Editing a minibinder against a SET domain lysine methyltransferase

The target, a SET domain-containing protein-lysine N-methyltransferase: MYRIEDQVYAKETGHYGKSLFAKKSFKKDELVFVAFGPIVNQATKYTIPIDYQLKIDPTRPEGNLCKYICHSCEPNLGIRERTLFVAFKDIEKDEEVTVDYAMLGYEYGNELSGEERICHCGRESCRGKLGCYKELLQNLREKYRGYISDYLLKI

The starting binder, 65 residues long: MGYENYKPSEKVLEILKDVEKMIEEDPEVTLVEALEYFKKRSDPKYNHDIALALQIGFVAAEERQ

The site centers on the target loop from Ala35 to Asn41. The binder's N-terminal loop hydrogen bonds along it, while helix 3 lies against Phe36, Gly37, Pro38 and Ile39 and reaches the target's Leu54, Ile56 and Arg82. Helix 2 meets the target's Tyr2, Leu31, Glu81 and Leu84. All structures and binding effects here are computed, not measured, and may be mistaken. Edits always refer to binder residues, and each mutant is built on the current lead and compared with it.

The first mutant combines Val32Glu and Phe58His. Val32 rests against the target's Tyr2 and Leu31, and Phe58 only grazes its Phe36. Predicted affinity drops sharply, and the starting design remains the current lead. No reliable bound structure emerges. A carboxylate probably suits that hydrophobic patch poorly, though His58 could share the blame.

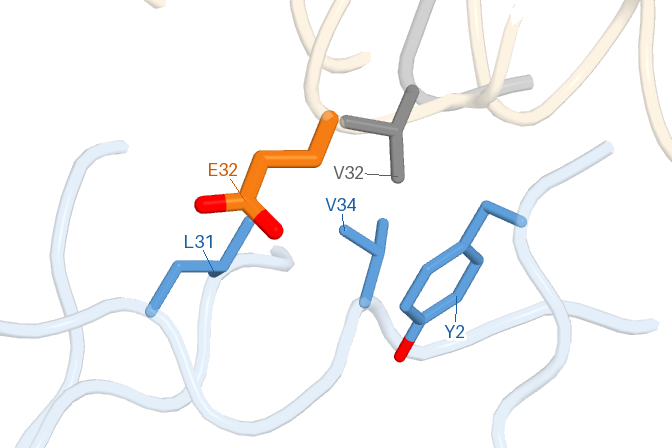
Val32Glu beside the target's Tyr2, Leu31 and Val34, with the old side chain gray, the new one orange and target residues blue. Throughout, dashed lines are the polar contacts of just the one model drawn; a bond that most other predictions lack is treated as absent in the text.

Next come Asn5Pro and Leu52Tyr. Asn5 makes a backbone hydrogen bond to the target's Asn41, and Leu52 sits against its Ile39 and Leu54. The computed verdict is a large loss. The binder cannot be placed with confidence. Proline restricts the backbone and lacks an amide hydrogen, while tyrosine may be too bulky for the leucine's space, so either could be responsible.

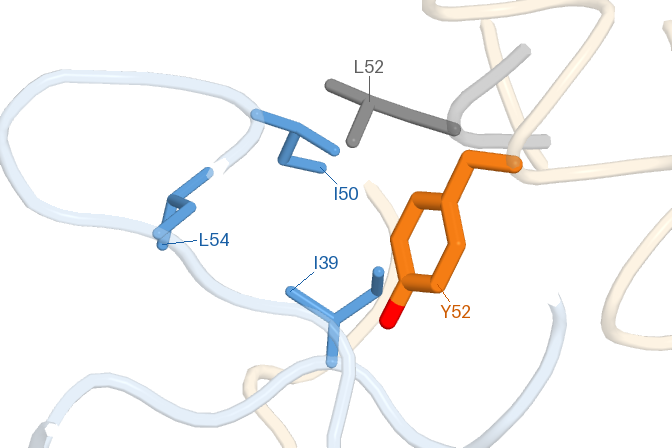
Leu52Tyr with the target's Ile39, Ile50 and Leu54.

Leu35Val and Ile56Ser change residues that touch the target's Leu84 and Ile39, respectively. This mutant's engagement with the target is predicted to fade badly. Its position on the target is uncertain. Both edits remove hydrophobic surface and favor a helix less, which could hurt the fold as well as the interface.

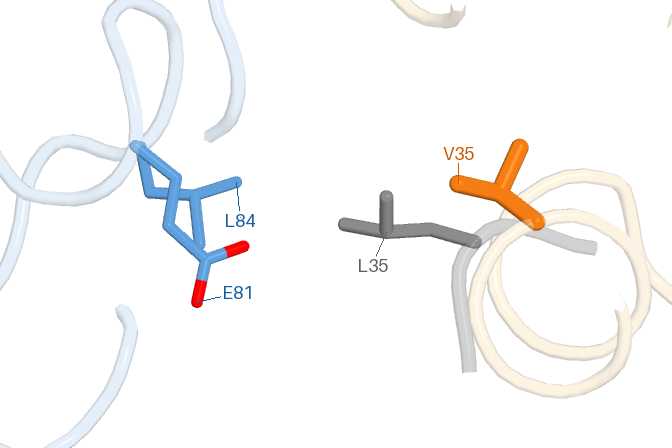
Leu35Val, laid onto the earlier design's pose, with the target's Glu81 and Leu84.

Tyr6Asn, on its own, replaces a ring lying against the target's Ile39 and Leu54. Predicted affinity is far down. There is no dependable complex to inspect, but a short polar side chain presumably cannot cover those aliphatic residues as the ring does.

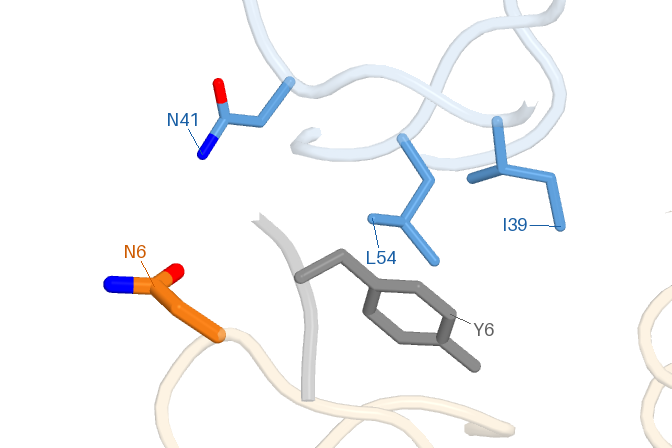
Tyr6Asn, overlaid on the earlier design's pose, with the target's Ile39, Asn41 and Leu54.

Lys39Asn is paired with Gln55Met. Lys39 forms a salt bridge with the target's Glu81. Gln55 hydrogen bonds to the target backbone at Ala35 and Gly37 and leans on its Ile39 and Ile56. The modelled result is a loss. Asn39 hardly reaches Glu81, and Met55 touches the target's Phe36, Gly37, Ile39 and Ile56 without hydrogen bonding. The extra packing apparently does not pay for the polar interactions lost across the two positions.

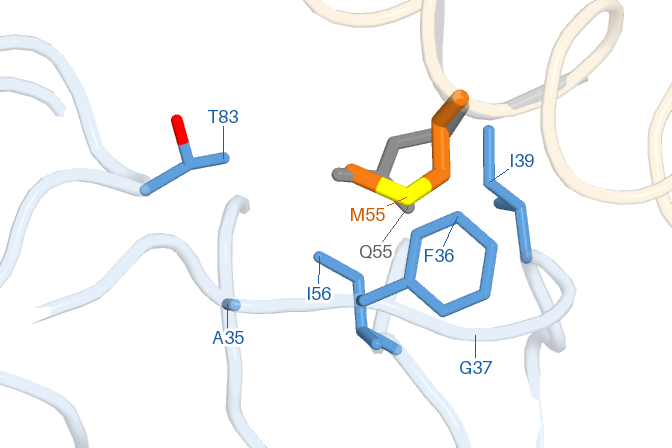
Gln55Met among the target's Ala35, Phe36, Gly37, Ile39, Ile56 and Thr83.

Another mutant carries Gly2Glu and Lys39Gly. Gly2 pairs backbone to backbone with the target's Ile39, and Lys39 supplies the bridge to Glu81. Engagement is expected to weaken. Neither new residue keeps a lasting contact. Binder Leu31 picks up the target's Val34, but Glu4 loses its backbone bond to the target's Ile39 and its salt bridge to Arg60, and Asn5 lets go of Asn41. Glycine may allow a conformation that the whole N-terminal loop needs, although the missing lysine could also matter.

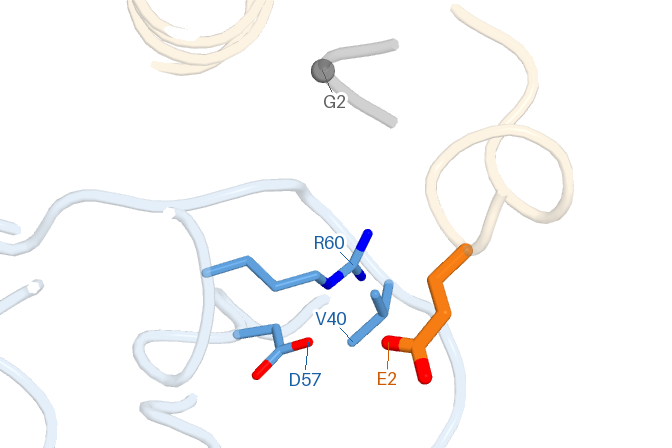
Gly2Glu, with the old binder laid onto the new pose, near the target's Val40, Asp57 and Arg60.

Ala51Thr changes a helix 3 residue that just brushes the target's Thr83. Predicted affinity goes up, and this becomes the current lead. Thr51 still only brushes Thr83. Elsewhere, binder Leu31 moves from the target's Phe36 to its Val34, and Leu35 leaves the target's Leu84. The helices may settle a little differently, but the contacts do not explain the gain.

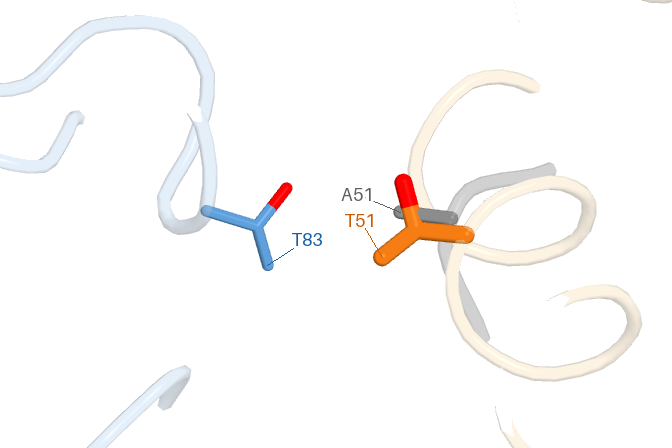
Ala51Thr next to the target's Thr83.

Asn5Gln and Tyr6Phe alter the residues that bond to the target's Asn41 and cover its Ile39 and Leu54. The prediction comes back as a loss. Both new residues keep those contacts, yet Glu4 loses its backbone bond to the target's Ile39. Even conservative edits seem able to disturb this loop, though it is unclear which one does so here.

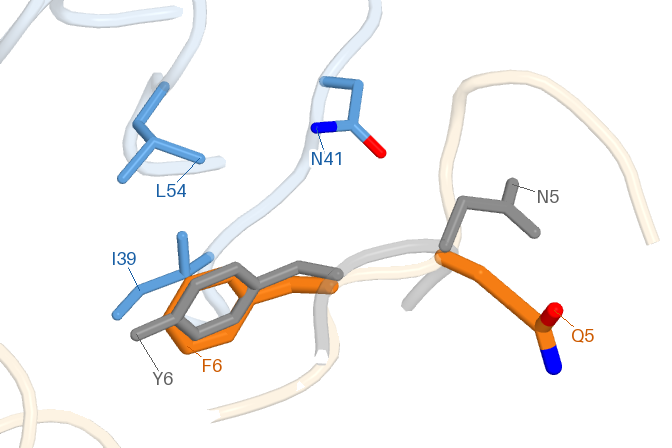
Tyr6Phe and Asn5Gln with the target's Ile39, Asn41 and Leu54.

Glu4Lys comes with Val59Asp. Glu4 has the backbone bond to the target's Ile39 and the salt bridge to Arg60, while Val59 sits on its Phe36, Gly37 and Pro38. Modelled engagement falls away steeply. No trustworthy binding mode appears. Lysine would face a like charge at Arg60, and aspartate would put a charge on a largely nonpolar surface, so both are plausible causes.

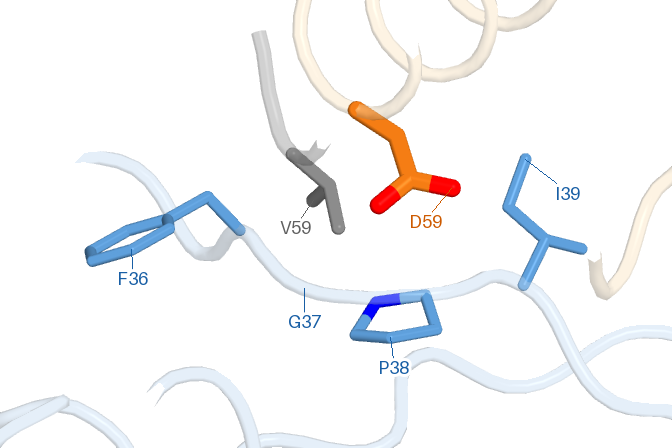
Val59Asp with the target's Phe36, Gly37, Pro38 and Ile39.

Now take Glu28Ile and His48Phe. Glu28 skims the target's Met1 and Arg3. In the current lead, His48 touches the target's Ile50 and Arg82 and hydrogen bonds to the latter. Computed affinity rises, so both edits join the current lead. Phe48 gives up the hydrogen bond but lies against the target's Ile50, Asp51, Leu54 and Arg82. Ile28 only skims Met1, and binder Tyr3 gains contact with the target's Ile39. A more hydrophobic ring filling this pocket is a reasonable explanation, but the pair is never separated.

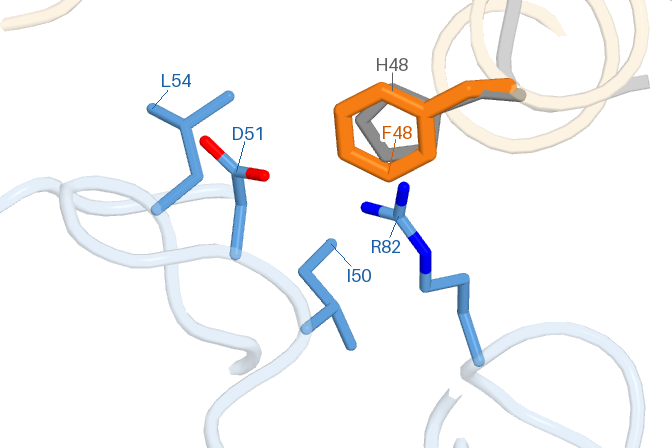
His48Phe among the target's Ile50, Asp51, Leu54 and Arg82.

Glu4Asp and Val59Glu revisit the residues that hold the target's Ile39 and Arg60 and its Phe36 to Pro38 stretch. The verdict is a large predicted loss. Asp4 merely grazes the target's Ile39 and Asn41, with the backbone bond and salt bridge gone, and Glu59 keeps only Pro38. Gln55 also loses its bond to the target's Gly37, and Glu62 slips off Pro61. Aspartate may be too short to reach Arg60, and an acid at 59 again looks mismatched to the surface beneath it.

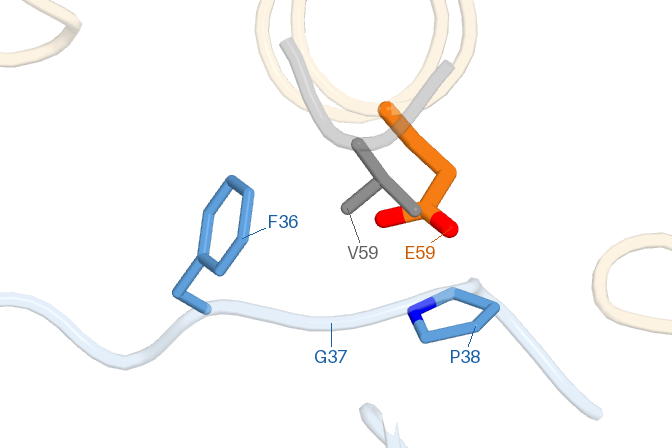
Val59Glu with the target's Phe36, Gly37 and Pro38.

Gln55His is a single edit to the side chain that bonds to the target backbone at Ala35 and Gly37. Engagement is predicted to fade. His55 keeps the Ala35 bond and touches the target's Ile39, Ile56 and Thr83, but the Gly37 bond disappears. A rigid ring probably cannot reproduce the geometry of glutamine's flexible amide.

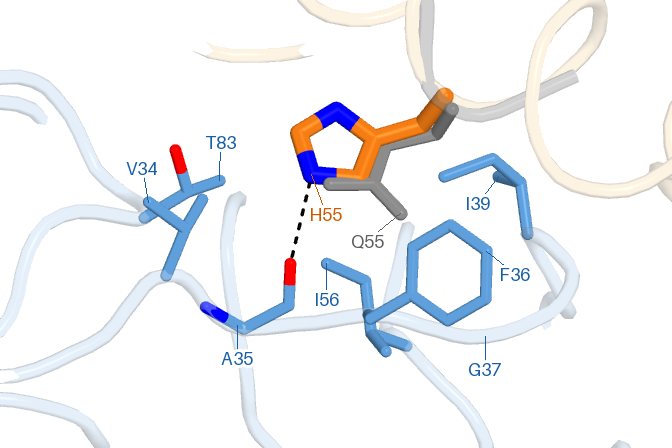
His55 from the Gln55His edit, with the target's Ala35, Gly37, Ile39, Ile56 and Thr83.

Val32Tyr and Glu36Lys both lie in helix 2. Val32 touches the target's Tyr2 and Leu31, whereas Glu36 has no lasting partner on the target. Predicted affinity is up, and the pair is carried into the current lead. Tyr32 keeps the valine's contacts and extends to the target's Val34 and Leu84. Binder Ile28 gains a backbone hydrogen bond to the target's Arg3, and Thr30 shifts from Met1 to Arg3. The ring likely covers more of the hydrophobic patch. Lys36 stays clear of the target, but an indirect contribution cannot be excluded.

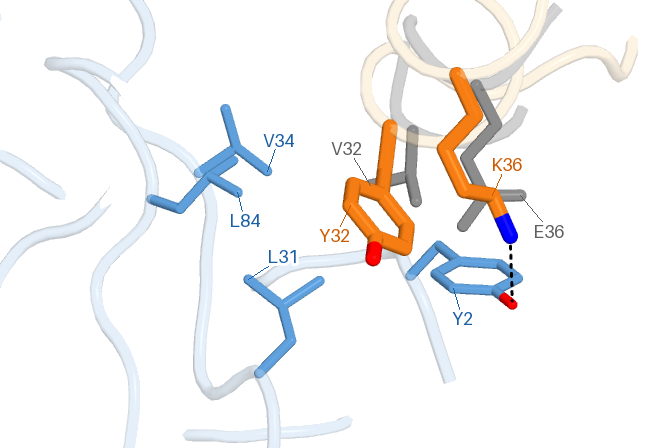
Val32Tyr and Glu36Lys, with the target's Tyr2, Leu31, Val34 and Leu84.

Glu33Ile accompanies Phe48Trp. Glu33 makes no persistent target contact, and Phe48 occupies the pocket formed by the target's Ile50, Asp51, Leu54 and Arg82. The computed outcome is a heavy loss. The complex no longer has a well-defined arrangement. Tryptophan may overfill the pocket, or isoleucine may unsettle helix 2.

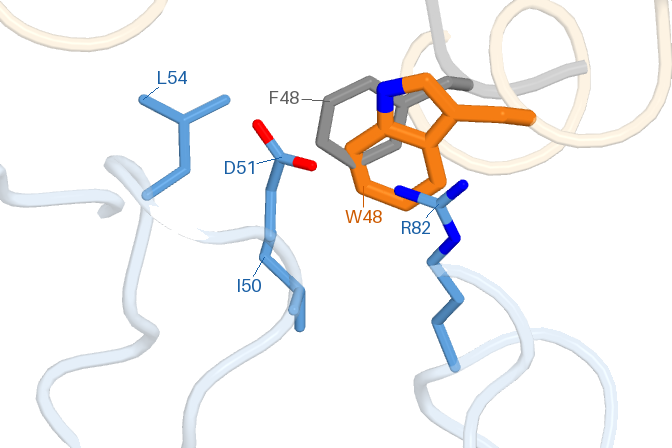
Phe48Trp with the target's Ile50, Asp51, Leu54 and Arg82.

Gln55Trp again replaces the amide that bonds to the target's Ala35 and Gly37. Engagement is expected to fall drastically. No convincing bound structure is found. As with methionine and histidine, the glutamine's hydrogen bonding is presumably not matched, and the bulky indole may also crowd the target loop.

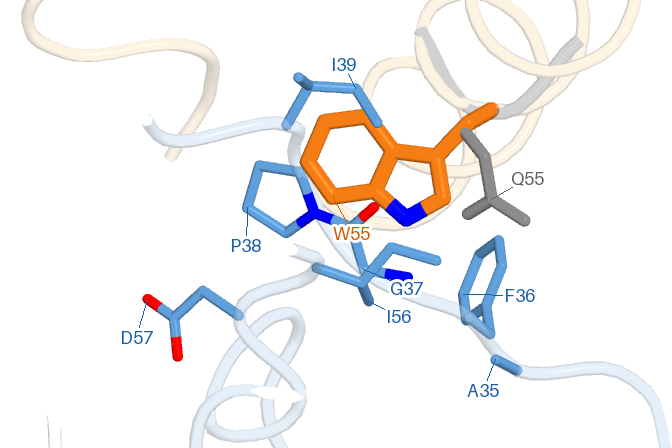
Gln55Trp, laid onto the earlier design's pose, with the target's Ala35 to Ile39, Ile56 and Asp57.

Tyr6Met swaps the ring on the target's Ile39 and Leu54 for a flexible hydrophobic chain. Predicted affinity is far lower. The binder's placement becomes unreliable. Taken with the asparagine and phenylalanine mutants, this suggests that hydrophobicity alone is not enough and that the ring's shape matters.

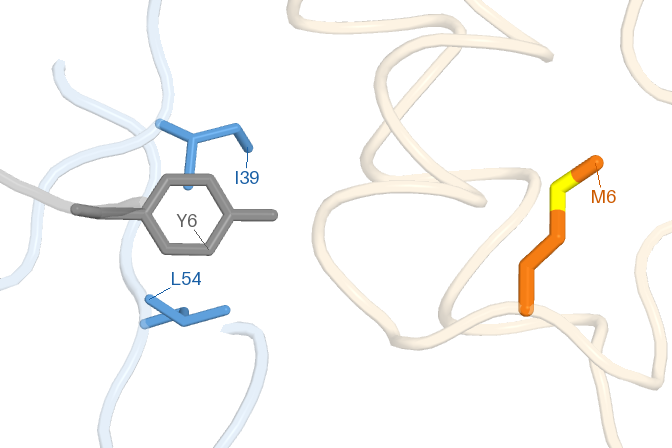
Tyr6Met, overlaid on the earlier design's pose, with the target's Ile39 and Leu54.

The best design overall carries Glu28Ile, Val32Tyr, Glu36Lys, His48Phe and Ala51Thr. It is predicted to bind far better than the starting design, with a confidently modelled interface.

Its sequence: MGYENYKPSEKVLEILKDVEKMIEEDPIVTLYEALKYFKKRSDPKYNFDITLALQIGFVAAEERQ

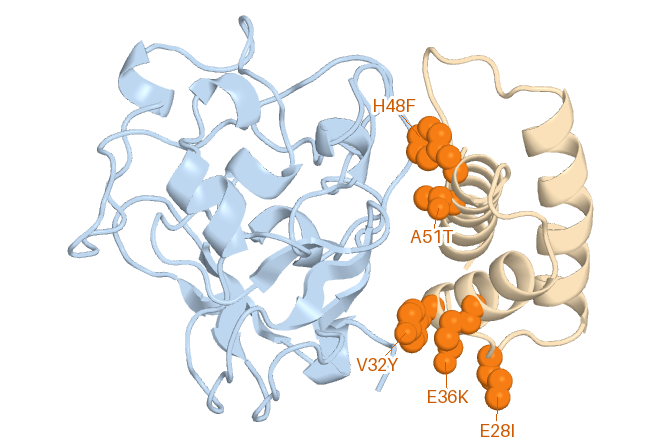
The final complex, with the target pale blue, the binder pale orange and the side chains that differ from the start as orange spheres.

The predictions favor a binder that grips the target's Ala35 to Asn41 loop with well-placed hydrogen bonds and close packing. Gly2, Glu4 and Asn5 supply backbone bonds, Tyr6 and Leu52 cover the target's Ile39 and Leu54, and Val59 gives a compact nonpolar contact with its Phe36 to Pro38. Single edits make the clearest case for keeping tyrosine at 6 and glutamine at 55. They also favor threonine over alanine at 51, for no evident reason.

Around that core, the predictions favor aromatic side chains on the flanking patches: Phe48 by the target's Ile50, Leu54 and Arg82, and Tyr32 across its Tyr2, Leu31, Val34 and Leu84. They also lean toward keeping long charged side chains at binder positions 4 and 39, glutamate for the target's Arg60 and lysine for its Glu81. These preferences come from paired edits and are less certain. With the same caution, avoid acids at binder positions 32 and 59, tryptophan at 48, tyrosine at 52, smaller side chains at 35 and 56, and edits that disturb the N-terminal loop.